The binder covers a largely helical patch of the Erwinia colicin transporter and reaches onto neighbouring strands and loops, a surface that mixes exposed hydrophobic side chains with charged ones. The binder is an antibody Fv, numbered sequentially along each chain. All structures, and every verdict on whether binding goes up, down or stays level, are computed rather than measured.

Target sequence: MASGKKIIAGCLLPGMLLLAGCQSATQAGREKQPPPTRQQMQTVAERQCSKKQDGLTHQQCLYYTQMQYGFQHNFYDAERYKGRRCAVTVGWHNGRYAVLSTQGDEILCLKSWSVIGSAENLPPPPAGFPPQMVIDFTPR

Starting Fv: VH: QVQLVQSGAEVKKPGASVKVSCKAFGYTFTDNMIHWVRQAPGQGLEWVGWIFPRNGDTNYAQKFQGRVTMTRDTSISTAYMELSRLRSDDTAVYYCARMIFSSSEPDRYFYWGQGTMVTVSS VL: DIQMTQSPSSVSASVGDRVTIACRASQSIGNLLNWYQQRPGKAPQLLIYADFLLASGVPSRFSGSGSGTDFTLTINSLQPEDFATYYCQQFYDLTATFGGGTKLEIK

The predicted pose of the binder on its target:
């Protein structure tokens, strides 16, 4: 129900995580970096979620921001995939997120398996959150 | 019915080139990568590379970089693999395959051609 | 390219046995590993994808486990039709290299 007041500006939708446009678009050839720590992701999320977040609870903001940060960090070569789109359904399995299905451009969708399936230190879904989540893997 | 139909067996001399074709039926050819995998007699599977037919993007295994060229003709739903400077150890069955890991039912999208025997002998 | 090392290269077993086949990646690949069965003279068939997801129509006696660099295919209660060669394949970062294969022979 709650309309995402700033869906485009917020990079977040209920039940959907946007990865497009949140990275520096000018940084081509970024190298793979060590995964962020849980504490690093929490710090980023607390800072971002200290502002008003219409349509989201504080807990939702913290969770989705950590997810976005972790996946964006692991998608270090996103620039190579500009102009492609993939919707990725993920679920929590065995202490990490697993890709359950994809729909879209096969090259980007195959890449998303790697980005999501090898991501580390992400928080589990909080109680009451959907068991599955759709991620919009659309680099711009 | 998804089907990948390959060109017939080839016999080549060392130093020659071979071009194997793979015609796709039963799906939208431009939607999915076509992989090429070879298997020498009595040996295991070896990934050669893939082509994405929509735009012609390729990715080759490092062993074949510089000797393999993958192309396609979208008007006839056909992918091609050309291997140059053939050696006797290139003798193998060459398969084209659709290996789609991005769907909820990946077994519907894992299809192999019948294979093409390429024999390299003096 | 990521190298995939399979062991053993062959195994002899009897109907009803439990068989395990190992696969090791040269770097961490998360859960991005498939298992294939190949019968003589046939193209490979998918058994397991993404480490643990069973392909449609594959009997539940097949299972996959592991993560990162070390993976295992398990066949519980081996059947005569399971006599074949088995391959692992990684699909990390847009490549698709195979292990060397494990030939399963009936004792």
């Amino acid at each position: 129900m709650a309309s995402g007041k700033k869906i485009i500006a917020g990079c977040l939708l209920p039940g959907m995580l946007l990865l497009a446009g949140c990275q520096s678009a000018t940084q081509a050839g970024r190298e793979k970096q060590p995964p962020p720590t849980r504490q690093q992701m929490q710090t980023v999320a607390e800072r971002q979620c200290s502002k008003k977040q219409d349509g989201l609870t504080h807990q939702q903001c913290l969770y989705y921001t950590q997810m976005q940060y972790g996946f964006q960090h692991n998608f270090y070569d996103a620039e190579r995939y500009k102009g492609r789109r993939c919707a990725v359904t993920v679920g929590w399995h065995n202490g990490r997120y697993a890709v359950l299905s994809t729909q879209g451009d096969e090259i980007l969708c195959l890449k998303s398996w790697s980005v999501i399936g090898s991501a580390e230190n992400l928080p589990p879904p909080p109680a009451g959150f959907p068991p599955q989540m759709v991620i919009d893997f659309t680099p711009r | 019915q998804v089907q990948l139909v390959q060109s017939g067996a080839e016999v080549k001399k060392p130093g020659a080139s071979v071009k194997v074709s793979c015609k796709a039926f039963g799906y939208t050819f431009t939607d999915n990568m076509i992989h090429w995998v070879r298997q020498a007699p009595g040996q295991g599977l070896e990934w050669v590379g893939w082509i994405f037919p929509r735009n012609g993007d390729t990715n080759y295994a490092q062993k074949f970089q510089g000797r393999v060229t993958m192309t396609r003709d979208t008007s006839i739903s056909t992918a091609y693999m050309e291997l140059s400077r053939l050696r006797s150890d290139d003798t193998a069955v060459y398969y084209c395959a659709r290996m789609i890991f991005s769907s909820s039912e990946p077994d519907r999208y894992f299809y192999w051609g019948q294979g093409t025997m390429v024999t390299v002998s003096s | 390219d990521i190298q995939m090392t399979q062991s053993p290269s062959s195994v002899s077993a009897s109907v009803g046995d439990r068989v395990t086949i190992a696969c090791r990646a040269s770097q961490s690949i998360g859960n991005l590993l498939n298992w294939y069965q190949q019968r003589p003279g046939k193209a490979p068939q998918l058994l397991i994808y993404a480490d643990f997801l069973l392909a449609s129509g594959v009997p539940s006696r097949f299972s996959g486990s592991g993560s990162g660099t070390d993976f295992t295919l398990t066949i519980n209660s081996l059947q005569p039709e399971d006599f074949a060669t088995y391959y692992c394949q990684q699909f990390y970062d847009l490549t698709a290299t195979f292990g060397g294969g494990t030939k399963l022979e009936i004792k």

At the start, the heavy chain sits mainly over target Glu106, Ile107 and Leu110, and the light chain continues along that helix to Lys111, Trp113 and Ser114. Each step is made from, and compared with, the best design so far, called the parent sequence.

## Step 1: heavy-chain D31H and M33K

With D31H and M33K, both in CDR-H1, predicted affinity falls sharply. Heavy-chain Asp31 only grazes target Glu106, but Met33 lies against target Glu106, Ile107 and Leu110 and hydrogen-bonds to Glu106 through its backbone. The variant cannot be placed reliably. A charge in this partly hydrophobic site is a plausible cause, though the replacements are not tested separately.

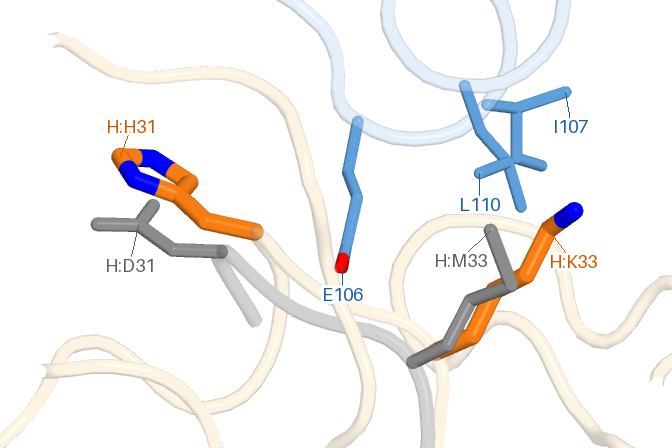
Heavy-chain D31H and M33K overlaid on the parent pose near target Glu106, Ile107 and Leu110, with old side chains gray, new ones orange and target residues blue. Each close-up shows one of several predicted models, with close polar atoms joined by dashes; only those that persist from model to model count as bonds in the text.

## Step 2: heavy-chain M33D and M99F

M33D with M99F in CDR-H3 makes a much poorer predicted binder. No dependable pose emerges. Aspartate would remove the hydrophobic packing of heavy-chain Met33 and bring a like charge toward target Glu106. Heavy-chain Met99 hardly reaches that glutamate, but a rigid ring in its place may also contribute.

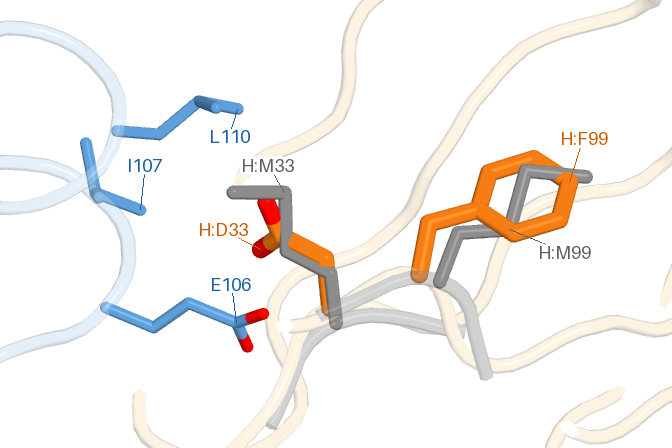
Heavy-chain M33D and M99F overlaid on the parent pose, with target Glu106, Ile107 and Leu110.

## Step 3: heavy-chain S102R and light-chain Y92F

Predicted binding is essentially unchanged by S102R in CDR-H3 and Y92F in CDR-L3, and neither is kept. Heavy-chain Arg102, like the serine, only brushes target Thr102. Light-chain Phe92 loses the tyrosine's hydrogen bond to target Lys32, but still rests on target Ser114 and adds Ser118, suggesting that the hydroxyl is dispensable.

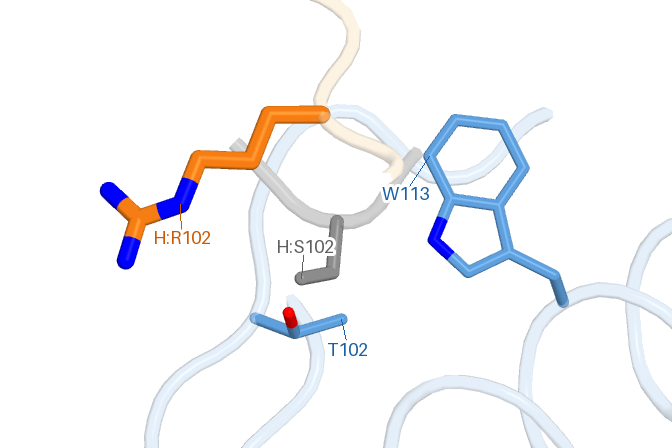
Heavy-chain S102R near target Thr102 and Trp113, with the parent overlaid on the variant's pose.

## Step 4: heavy-chain N55H and light-chain L32H

N55H in CDR-H2 and L32H in CDR-L1 bring a predicted loss. Heavy-chain position 55 remains at the fringe of target Arg84. Light-chain His32 keeps the leucine's contacts with target Trp113 and Ser114 and adds a hydrogen bond to the Trp113 backbone, while light-chain Leu94 gains contact with target Ile107. These contacts do not explain the loss.

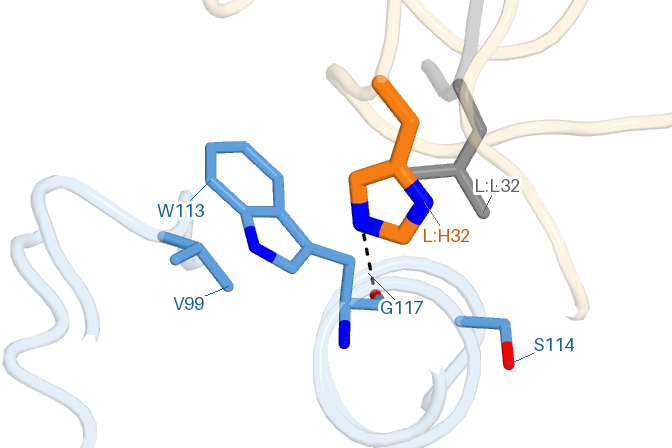
Light-chain L32H with target Val99, Trp113, Ser114 and Gly117.

## Step 5: heavy-chain E105N

E105N in CDR-H3 leaves predicted affinity about level and is not carried forward. Neither side chain makes lasting contact with the target, which probably explains why removing the charge matters so little.

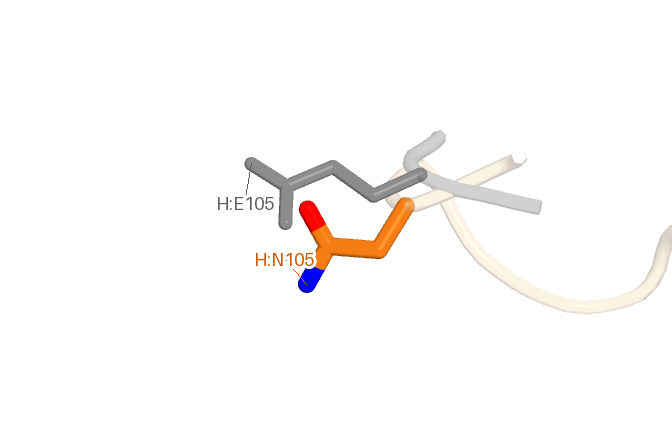
Heavy-chain E105N, with no target residue close enough to draw.

## Step 6: heavy-chain M33W and S102I

Predicted binding is greatly reduced by M33W with S102I. The model finds no convincing placement. Tryptophan is hydrophobic, but may be too bulky for the space methionine fills against target Ile107 and Leu110. Heavy-chain Ser102 makes only glancing contacts, so its replacement seems the less likely cause.

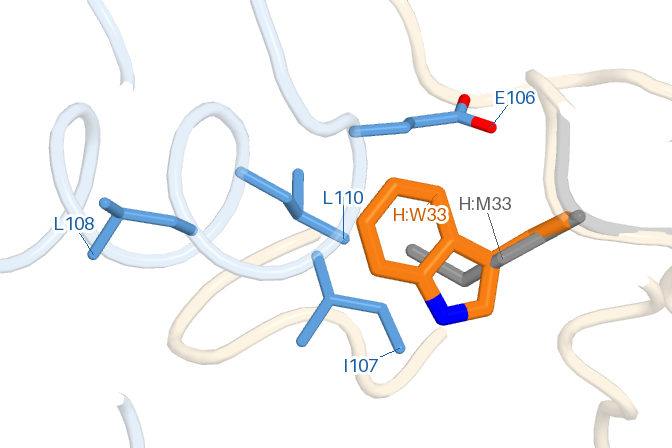
Heavy-chain M33W overlaid on the parent pose, with target Glu106, Ile107, Leu108 and Leu110.

## Step 7: heavy-chain M33H and N55W

Combining M33H and N55W gives a large predicted loss. The pose is again uncertain, so new contacts cannot be read. Heavy-chain Asn55 is peripheral, whereas Met33 sits directly on the target helix. Every Met33 replacement comes with a second change, but their shared outcome suggests that the site prefers a flexible, nonpolar side chain.

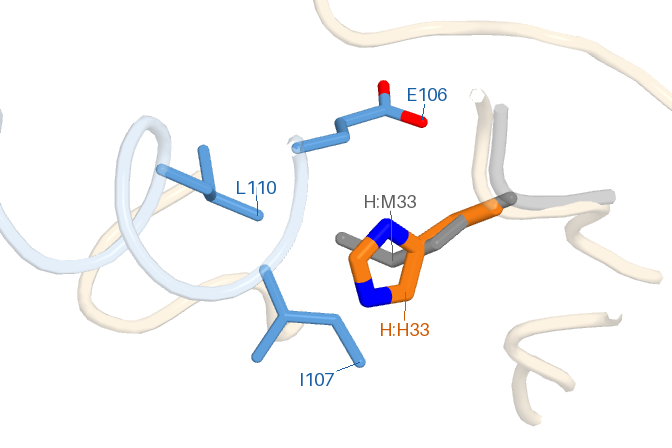
Heavy-chain M33H overlaid on the parent pose, with target Glu106, Ile107 and Leu110.

## Step 8: light-chain D93Q

Predicted affinity rises with D93Q in CDR-L3, and the variant becomes the parent sequence. Light-chain Asp93 forms a salt bridge with target Lys111 but also lies near target Asp77. Glutamine holds Lys111 by a hydrogen bond and adds another from its backbone to target Ser114. A neutral amide probably relieves the repulsion while still offering the lysine a partner.

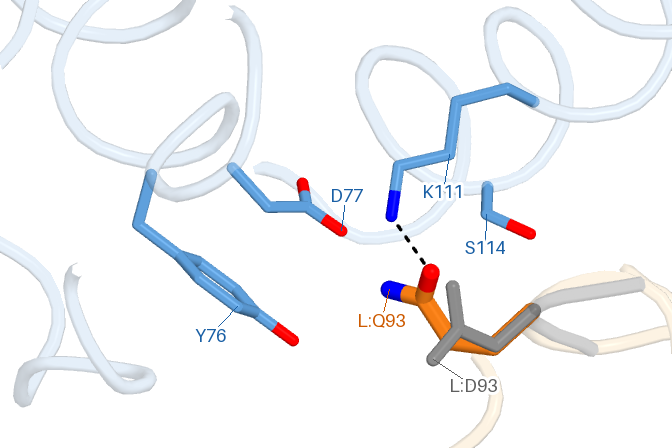
Light-chain D93Q with target Tyr76, Asp77, Lys111 and Ser114.

## Step 9: heavy-chain N32R and D57E

N32R in CDR-H1 and D57E in CDR-H2 make a better predicted binder, and both are kept. Heavy-chain Asn32 hydrogen-bonds to target Glu106, whereas arginine lies against it and forms a salt bridge. Heavy-chain Asp57, paired with target Arg84 in the starting model, scarcely reaches it in this parent; the longer glutamate restores the bridge.

Either charge pair could explain the gain, and other contacts shift too: CDR-H3 loses backbone hydrogen bonds to target Thr102, while light-chain Asn31 gains one to target Gly117.

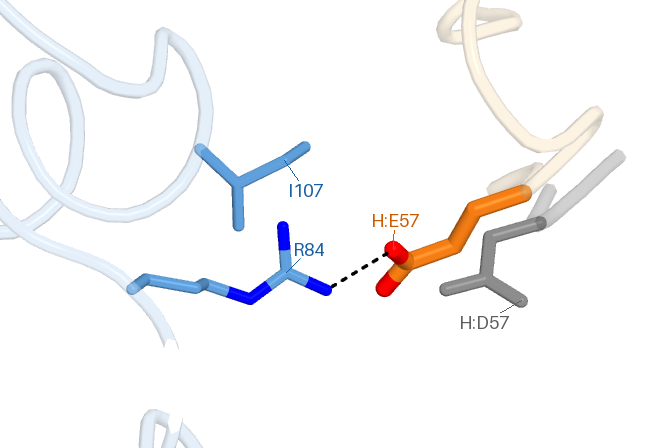
Heavy-chain D57E with target Arg84 and Ile107.

## Step 10: light-chain L32M and Y92T

After L32M and Y92T, predicted affinity drops steeply. Light-chain Met32 preserves the packing against target Trp113 and Ser114, but Thr92 loses the tyrosine's hold on Ser114. The salt bridge from heavy-chain Arg32 to target Glu106 also disappears. Since phenylalanine is tolerated in step 3, losing the ring is a likely cause, although L32M may share the blame.

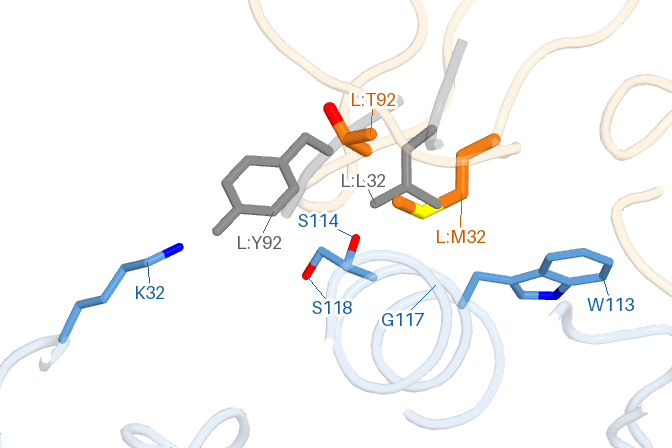
Light-chain L32M and Y92T with target Lys32, Trp113, Ser114, Gly117 and Ser118.

## Step 11: heavy-chain E57A and light-chain F91Y

The variant carrying E57A and, in CDR-L3, F91Y is a far poorer predicted binder. It has no trustworthy pose. Alanine cannot keep the salt bridge to target Arg84, and tyrosine adds a hydroxyl where light-chain Phe91 meets target Trp113, possibly burying a polar group. Either change could be responsible.

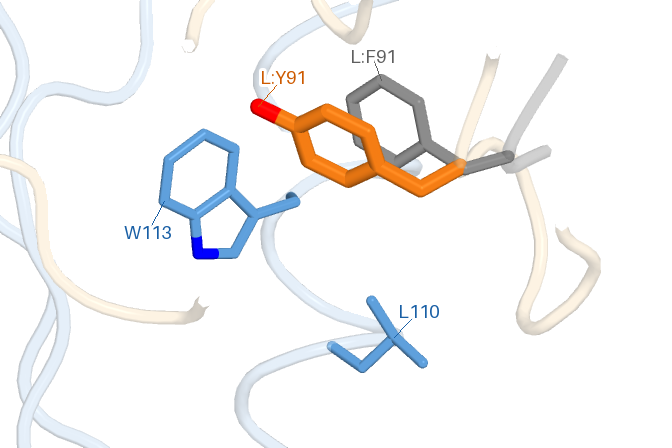
Light-chain F91Y with target Leu110 and Trp113.

## Step 12: heavy-chain F52Y and light-chain F91L

Predicted binding is improved by F52Y in CDR-H2 together with F91L, and both enter the parent sequence. Heavy-chain Tyr52 covers target Glu106 and Ile107 as phenylalanine does. Light-chain Leu91 gives up the contact with target Trp113 and only skims Leu110 and Ser114.

These local contacts do not explain the gain, which may reflect a resettled interface. Heavy-chain Glu57 now touches target Ile107, and light-chain Asn31 leaves target Gly117 to meet Ala98 and hydrogen-bond to the Val99 backbone.

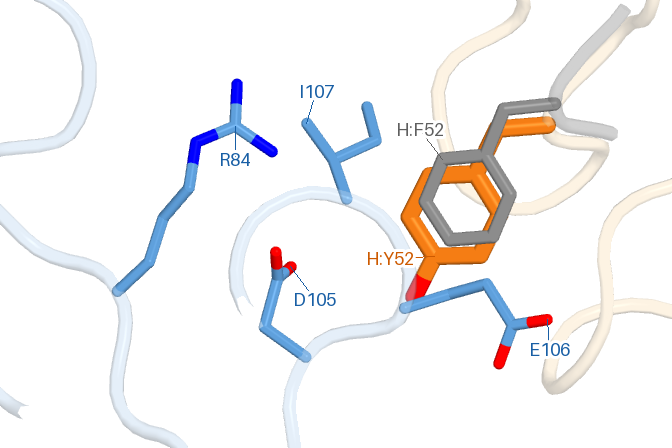
Heavy-chain F52Y with target Arg84, Asp105, Glu106 and Ile107.

## Step 13: heavy-chain I100Y

I100Y in CDR-H3 causes a large predicted loss. Isoleucine contacts target Glu106 and Leu110, while tyrosine keeps only Glu106. The heavy-chain Arg32 salt bridge goes too, as do light-chain contacts with target Arg96 and Leu100. The larger ring probably fits poorly and displaces the binder.

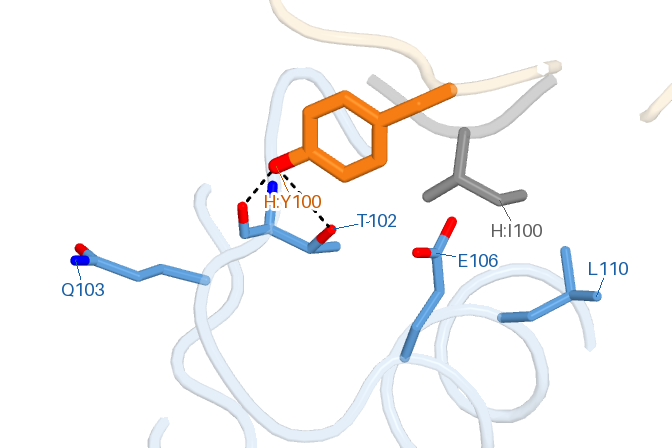
Heavy-chain I100Y with target Thr102, Gln103, Glu106 and Leu110.

## Step 14: light-chain L32V and Q93D

Predicted binding is reduced by L32V with Q93D. Light-chain Val32 still meets target Trp113 and adds Gly117, but Asp93 loses the glutamine's hydrogen bonds to target Lys111 and Ser114. Light-chain Asn31 also shifts from target Ala98 and Val99 to the Tyr97 backbone. The result agrees with step 8, though valine may contribute.

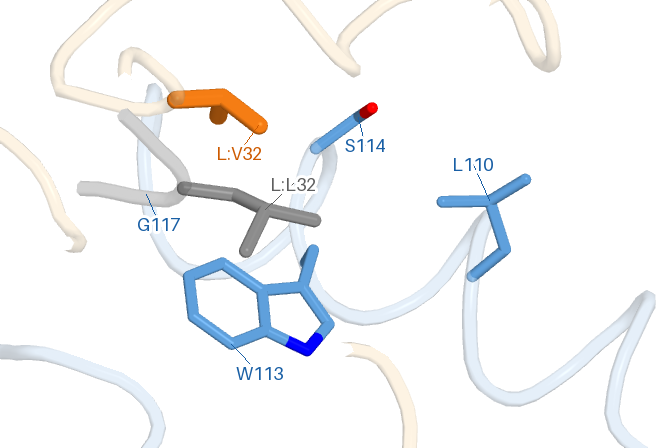
Light-chain L32V with target Leu110, Trp113, Ser114 and Gly117.

## The final design

The best design comes from step 12 and carries heavy-chain N32R, F52Y and D57E with light-chain F91L and D93Q. It is a far better predicted binder than the starting Fv, with a confidently modelled interface.

Final Fv: VH: QVQLVQSGAEVKKPGASVKVSCKAFGYTFTDRMIHWVRQAPGQGLEWVGWIYPRNGETNYAQKFQGRVTMTRDTSISTAYMELSRLRSDDTAVYYCARMIFSSSEPDRYFYWGQGTMVTVSS VL: DIQMTQSPSSVSASVGDRVTIACRASQSIGNLLNWYQQRPGKAPQLLIYADFLLASGVPSRFSGSGSGTDFTLTINSLQPEDFATYYCQQLYQLTATFGGGTKLEIK

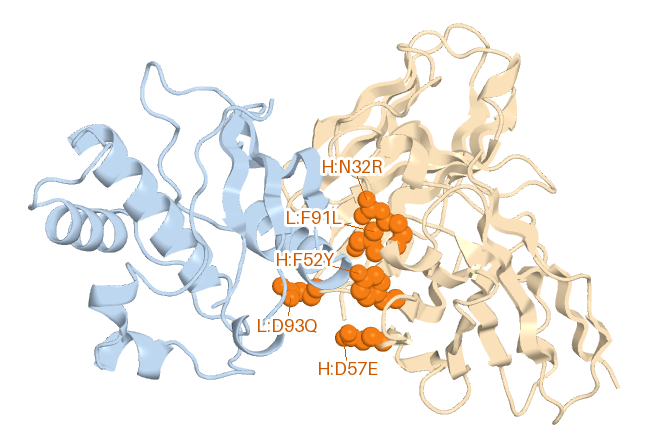
The final complex, with the target pale blue, the binder pale orange and side chains that differ from the start as orange spheres.

## What the predictions favor

The predictions favor closely fitting nonpolar side chains along the target helix. Heavy-chain Met33, Trp50, Tyr52 and Ile100 cover target Ile107 and Leu110, while light-chain Leu32, Leu94 and an aromatic residue at 92 extend the cover to target Trp113 and Ser114. Light-chain Asn31, Phe52 and Leu53 hold the adjoining strands.

Around this core, the favored designs have long, complementary charges: heavy-chain Arg32 for target Glu106 and heavy-chain Glu57 for target Arg84, introduced together. Where target Lys111 and Asp77 are both near, light-chain position 93 does better with neutral glutamine than with aspartate.

The clearest things to avoid are tyrosine at heavy-chain 100 and aspartate at light-chain 93. Paired replacements also argue against charged or aromatic residues at heavy-chain 33 and, less firmly, against replacing light-chain Leu32, removing the ring at light-chain 92 or dropping the acid at heavy-chain 57.